A tyrosine stands near one end of a helical surface on the regulatory protein RecX from a Prevotellaceae bacterium, with arginines close by and a stretch rich in alanine beyond it. This surface is the target for a 63-residue minibinder with two helices. Every structure and every effect on binding described here is computed, not measured.

Target sequence: MKSNDFESLYRRAGAYCARRETCRGDLEKKFRAADIDPDLIDRVLQRLEDEKFIDEQRYARAFVHDKAAFARWGRIKIRNALRLKGISRENIAIALEEEIDEKTYRQTLRDLLAAKLRTLKFDPSDRRATYLAAQKLARFAASRGFEAEAVFSEIDHLSAL

Starting binder: MSSEIKEIVRKLFEIAYEAFQESLERAAGGEEDEAEALEMFDKDLSLVIKVLLELEQEEEEEE

Predicted starting complex, target first:
């Protein structure tokens, strides 16, 4: 049986934070889903922040690193996801700047575009088929959240096209 | 071969990209708003392609 008083909730939330990096927004959602009193939620979250169990910038950096390196997301998608979690615009910008290596980012994008293009079977002499292939490539890059300048730059570097 | 597809992608991205980004910047929501923005982007690209094909057909008929 779980108690919802401050000390019990704080200890359980602290243990959760020790196992995984989380943010205020995500924890708040969990507490609200458990129908916990909003004033209690605010007090627990503030204590966790004061003691650095949660840290907005630390979370944002970990998120950016994970999504850019392993999910292979572009900056636009990463930024939007962090905004939805309640991370400040300033901390998002810092995390994107510090955690994304531009050369690695551009190589990831080039690899993704090349792989996607290889899946598109079309007759290059057929104008309509070529436009439809281009649409699929553009939609793919947009869905992964890459900015237009990066996409255009890396398309220029694709070989055999 | 690749030159044509690169130019088409650039044109489509340039025409539609600001609208897509503006839609995301104004949206407050999560996955649903992103899906709507991407759907609108795809529709914009389809329209651009339709226009490009029509213009190319008109040029060929004039020759």

The tyrosine is target Y131. Binder helix 1 runs past it toward target A138, A148, F152 and I76, and helix 2 returns along target A142, R139 and Q135 to R127 and R128. Each round makes replacements in the incumbent, the best binder so far.

Round 1 makes V9H+E56H. Binder V9 rests against target A134, L137 and I155, while binder E56 forms a salt bridge with target R127 and a hydrogen bond with Y131. Predicted binding is stronger, and both replacements are kept. In a shifted pose, H9 hydrogen-bonds to target Q135, and H56 lies against target R127, R128 and Y131. Polar rings may suit this partly polar patch, though neither histidine can be credited alone.

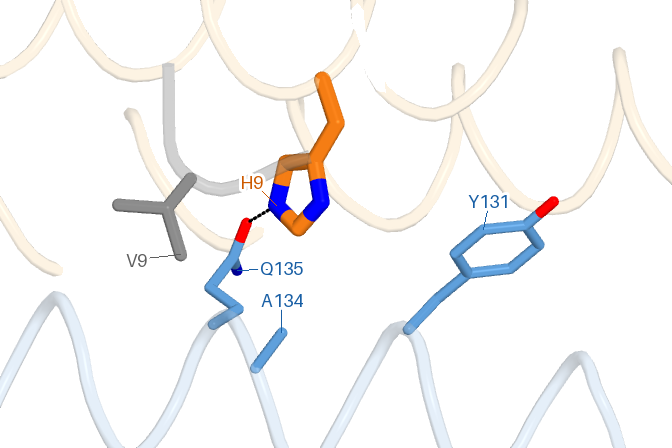
V9H near target Y131, A134 and Q135, with the old binder laid onto the new pose (old side chain gray, new orange, target blue). Throughout, dashed lines are the polar contacts of just the one model drawn; some don't hold up in repeat predictions, and the text doesn't count them.

Round 2 tries F13A+F41I. Binder F13 contacts target Q135, A138, R139, A142 and F152, and binder F41 meets target A142. Predicted affinity decreases sharply. The pose moves, leaving A13 with only target F152 and I41 with no stable partner. Alanine is probably too small to fill the ring's place, but the isoleucine may share the blame.

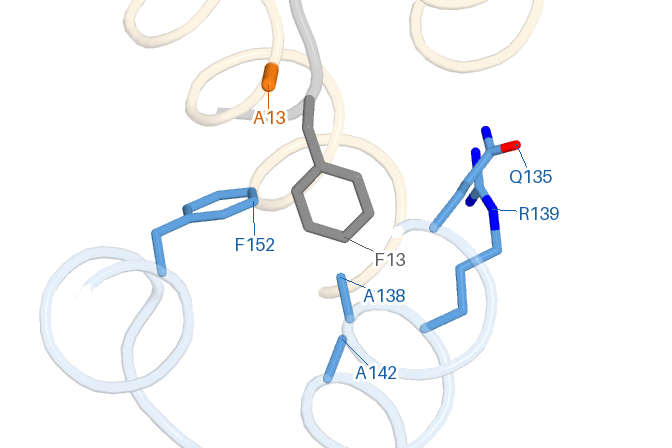
F13A among target Q135, A138, R139, A142 and F152.

Round 3 makes F41L alone, replacing the helix 2 ring that meets target A142. The predicted effect is positive, and L41 joins the incumbent. The leucine only grazes A142, but the pose shifts: binder K6 pairs with target D156, and binder H9 trades target Q135 for Y131 and F152. The smaller side chain may let the helices settle more favorably.

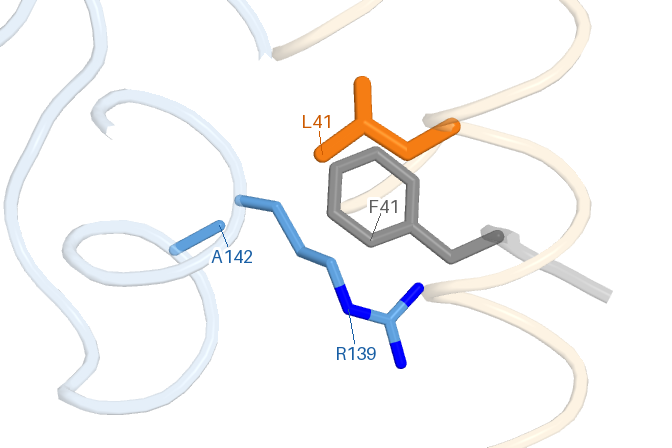
F41L beside target R139 and A142.

Round 4 tests Y17V+E39A. Binder Y17 sits among target A142, F146, E147, A148 and V151, hydrogen-bonding to the backbone of A142 and F146; binder E39 has no lasting contact. The pair is predicted to weaken binding greatly. V17 reaches only target A142 and A148, so the missing ring and hydroxyl are a plausible cause in this incumbent.

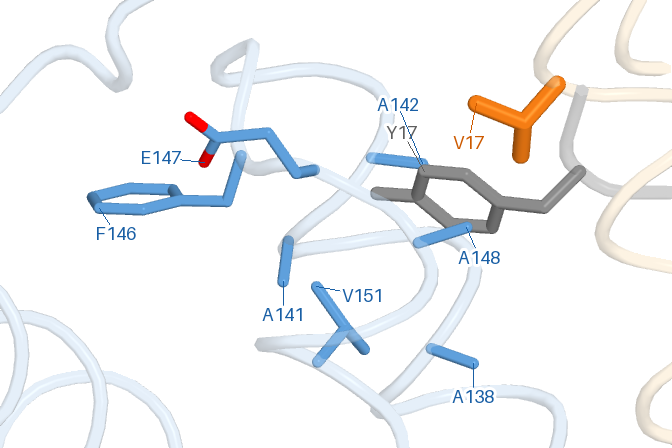
Y17V with nearby target residues including A142, F146, A148 and V151.

Round 5 combines E14R+Y17V, replacing the same tyrosine along with a glutamate that skims target A148. Predicted binding is much weaker. R14 forms a salt bridge with target E149, while V17 again lacks the backbone hydrogen bonds. As the replacement shared with round 4, Y17V is the likelier culprit.

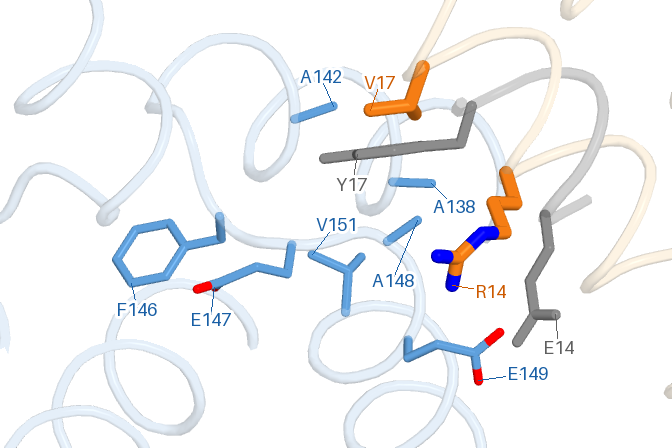
E14R+Y17V with target residues including A142, F146, A148 and E149.

Round 6 introduces I49T on helix 2, where the isoleucine lies against target Y131, L132 and Q135. By the model, this design is less likely to bind. T49 keeps Y131 and hydrogen-bonds to Q135 but loses L132, suggesting that the polar bond does not repay the lost nonpolar contact here.

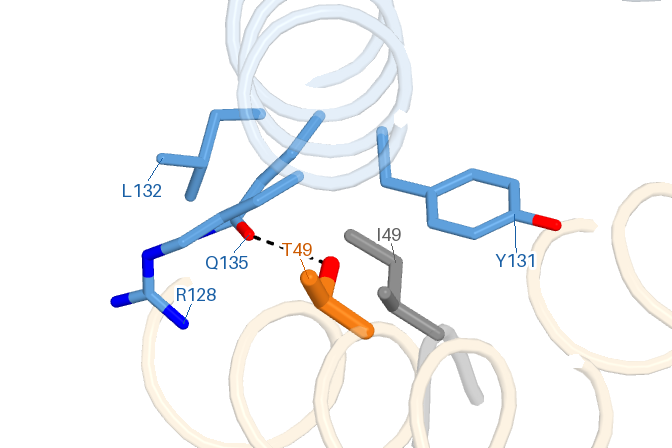
I49T facing target R128, Y131, L132 and Q135.

Round 7 makes F13L+E14R. Binder F13 now touches target A138, A148, V151 and F152, and binder E14 still skims A148. Predicted affinity increases, and both are carried forward. L13 nestles against target A134, Q135, A138 and F152, while R14 leans on F152. Leucine may supply the bulk that alanine lacked in round 2, although its effect cannot be separated from the arginine's.

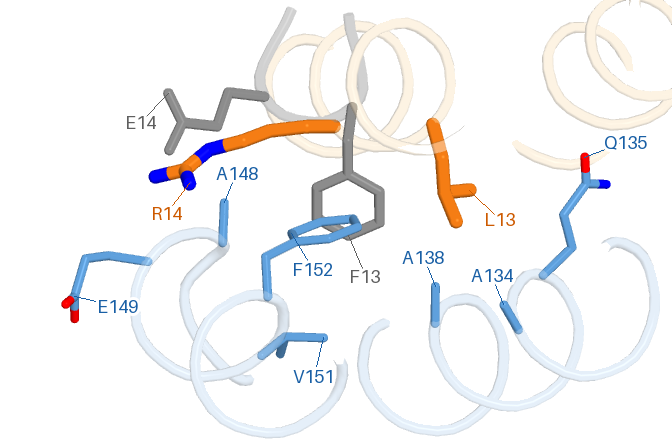
F13L+E14R with target residues including A134, Q135, A138 and F152.

Round 8 moves to the binder's loop with A28V, where the alanine brushes target R83. Predicted binding is essentially unchanged, so the incumbent stays. V28 only grazes target R83 and L84, probably burying too little surface to matter.

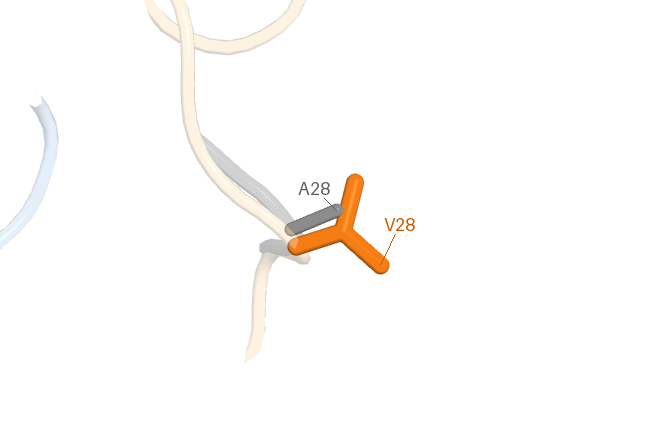
A28V, with no target residue close enough to be drawn.

Round 9 tries L38Y+S46Q. Binder L38 rests on target R139, A142 and S143, whereas binder S46 has no steady partner. The predicted effect is negative. Y38 loses the leucine's contacts, and Q46 just reaches target Q135 and R139. The tyrosine may be too bulky for the spot that leucine occupies.

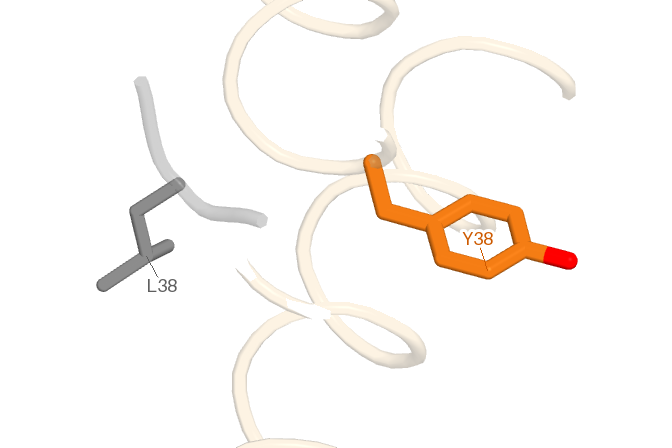
L38Y, with the old binder laid onto the new pose and no target residue near enough to draw.

Round 10 pairs Y17V+I49T. Binder Y17 now contacts target A138, A142, F146, A148, V151 and F152 and bonds to the backbone of A141, A142 and F146; binder I49 meets target Y131 and Q135. Predicted affinity holds about level, and neither is adopted. V17 retains target A142, A148 and F152, while T49 touches target L132 and hydrogen-bonds to Q135. Both replacements featured in earlier setbacks, so their cost appears to depend on the surrounding sequence, which now includes L13 and R14. The contacts do not fully explain this tolerance.

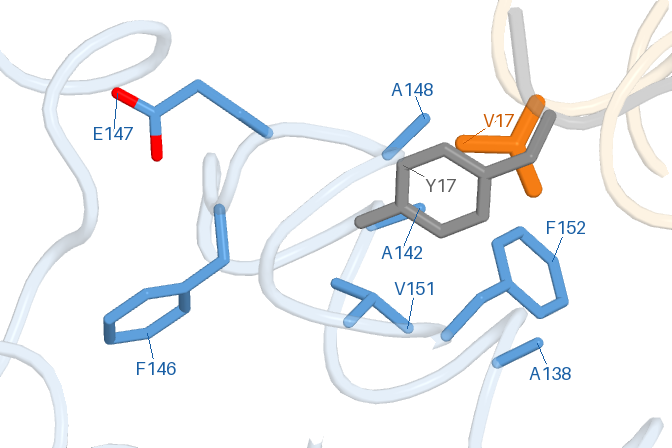
Y17V with target residues including A142, A148 and F152.

Round 11 tests E39A+E60D. Binder E39 has no regular contact, and binder E60 forms a salt bridge with target R128. The predicted effect is neutral, leaving the incumbent in place. Neither new residue holds on to the target, which suggests that this bridge near the binder's end contributes little.

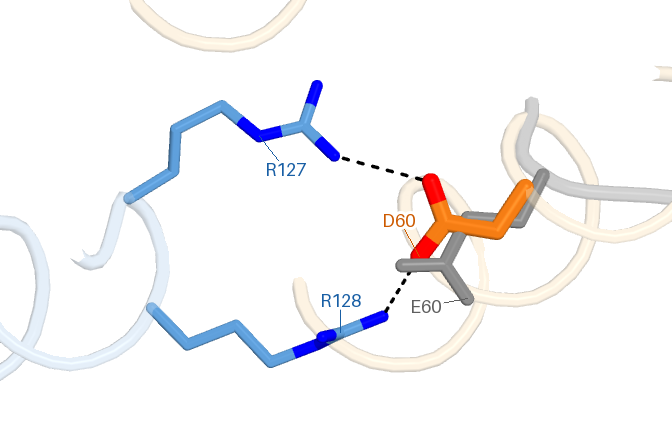
E60D near target R127 and R128.

Round 12 makes S2P+R26K at opposite ends of helix 1, where S2 touches target R127 and R26 has no stable target partner. By the model, the variant is about as likely to bind, and it is set aside. P2 keeps the R127 contact and K26 remains free. Proline is often tolerated at the start of a helix, as it seems to be here.

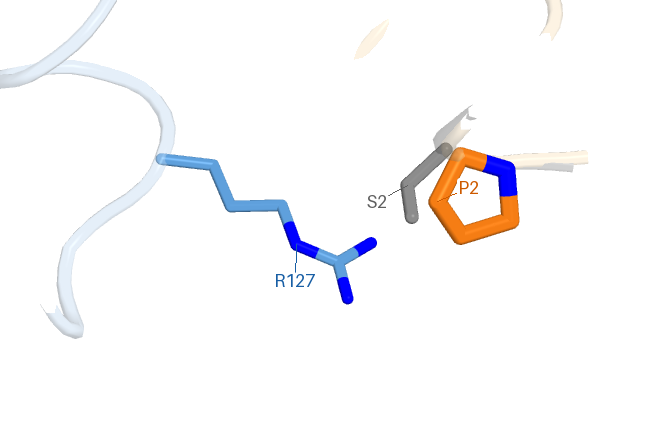
S2P beside target R127.

Round 13 introduces E18Y+I49L. Binder E18 lightly touches target A148, and binder I49 sits against target Y131 and Q135. Predicted binding hardly moves, and the pair is not kept. Y18 settles onto A148, while L49 only skims target Y131, L132 and Q135. A gain may offset a loss, or both changes may be unimportant.

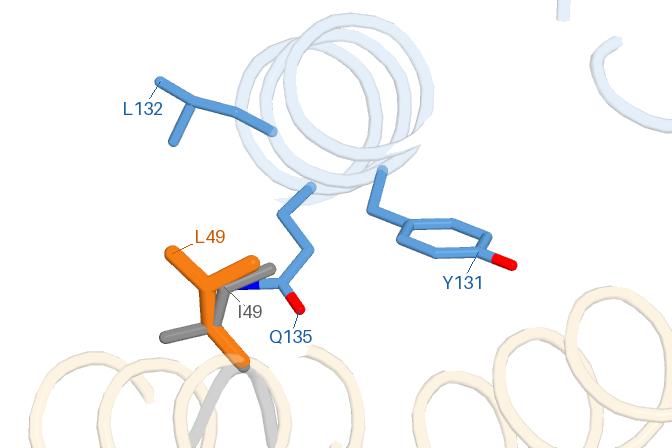
I49L facing target Y131, L132 and Q135.

Round 14 tries L41I+L52Y. Binder L41 grazes target R139 and A142, and binder L52 leans on target Y131. Predicted affinity decreases steeply. The model cannot place this binder reliably, so there are no new contacts to interpret. A β-branched isoleucine might disturb helix packing, or the new tyrosine might crowd Y131.

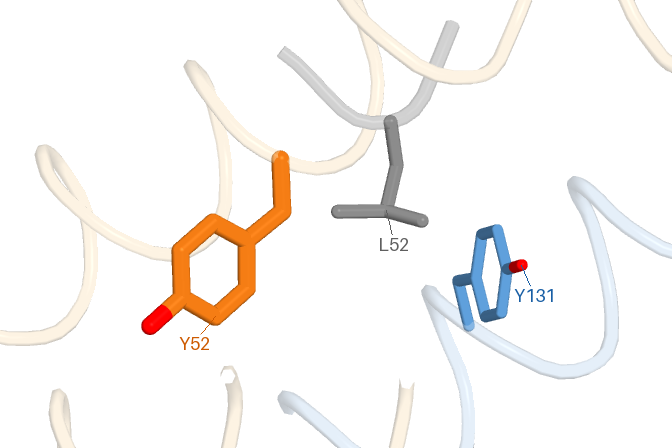
L52Y next to target Y131.

Round 15 makes K6Q, replacing a lysine that hydrogen-bonds to the backbone of target L161. There is no clear predicted effect, and K6 stays. Q6 gives up the bond and brushes target Y131, so that link to the target's last residue appears dispensable.

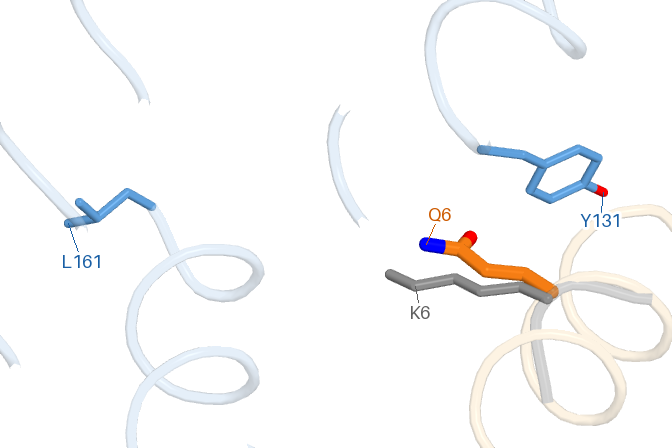
K6Q with target Y131 and L161.

Round 16 tests S46Q alone, at a serine with no lasting target contact. Predicted affinity is much the same, and the serine is retained. Q46 finds no stable partner either. Its neutrality points to L38Y as the likely cause of the decline in round 9.

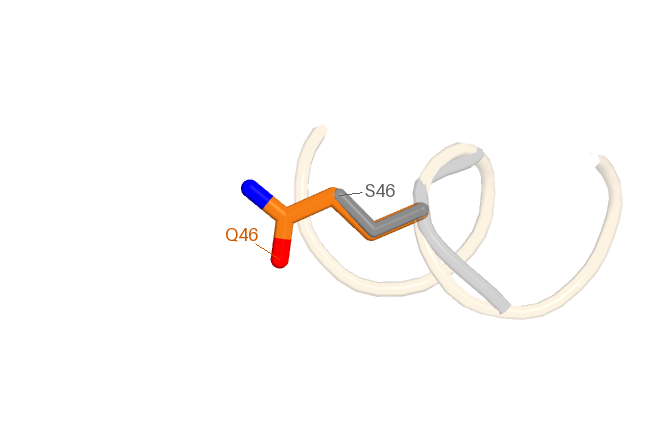
S46Q, with no target residue within drawing distance.

Round 17 introduces Q21R. Binder Q21 touches target I76 and E147 and hydrogen-bonds to the backbone of A148. The replacement is predicted to weaken binding. R21 keeps only I76 and makes no salt bridge with E147, suggesting that glutamine's length and amide fit this spot better than a long, charged side chain.

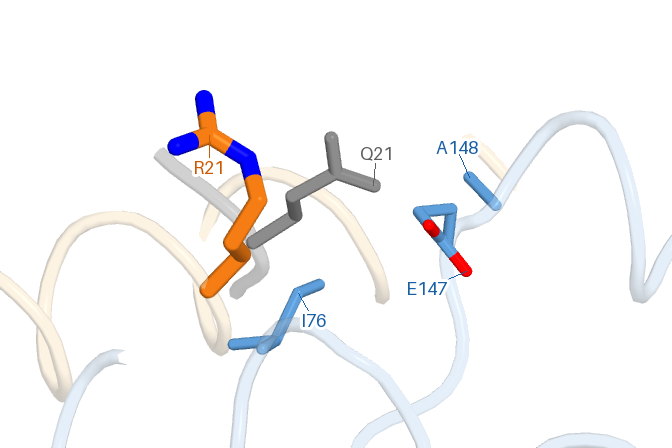
Q21R among target I76, E147 and A148.

The best design overall is the incumbent from round 7, carrying V9H+F13L+E14R+F41L+E56H. Its predicted binding is far stronger than that of the starting binder, and its interface is modelled with confidence.

Final binder: MSSEIKEIHRKLLRIAYEAFQESLERAAGGEEDEAEALEMLDKDLSLVIKVLLELHQEEEEEE

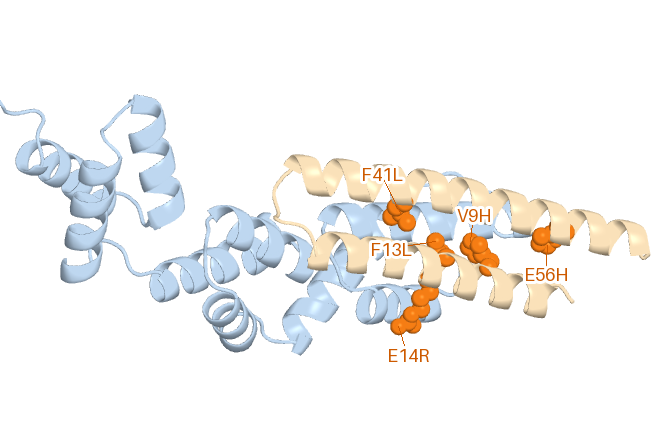
The whole final complex, with the target pale blue, the binder pale orange and side chains that differ from the start as orange spheres.

Against this target, the predictions favor nonpolar side chains of well-matched size over the alanine-rich surface, with polar groups at its margins. On binder helix 1, that means leucine at 13, accompanied by arginine at 14, against target F152, and glutamine at 21 to reach the backbone of target A148. Tyrosine is the safer choice at binder position 17, offering both a broad ring and bonds to the target backbone, although valine is tolerated in one setting. On helix 2, the predictions favor leucines at 38 and 41 near target A142, with I49 and L52 covering target Y131. Histidines at binder positions 9 and 56 are favored as a pair, engaging target Q135, Y131 and R127.

The predictions argue against tyrosine at binder position 38, arginine at 21, and the combinations F13A+F41I and L41I+L52Y, while threonine at 49 is a risk. The replacements tried at binder positions 2, 6, 26, 28, 39, 46 and 60 appear to matter little, so the modelled fit along the middle of the two helices deserves the most attention.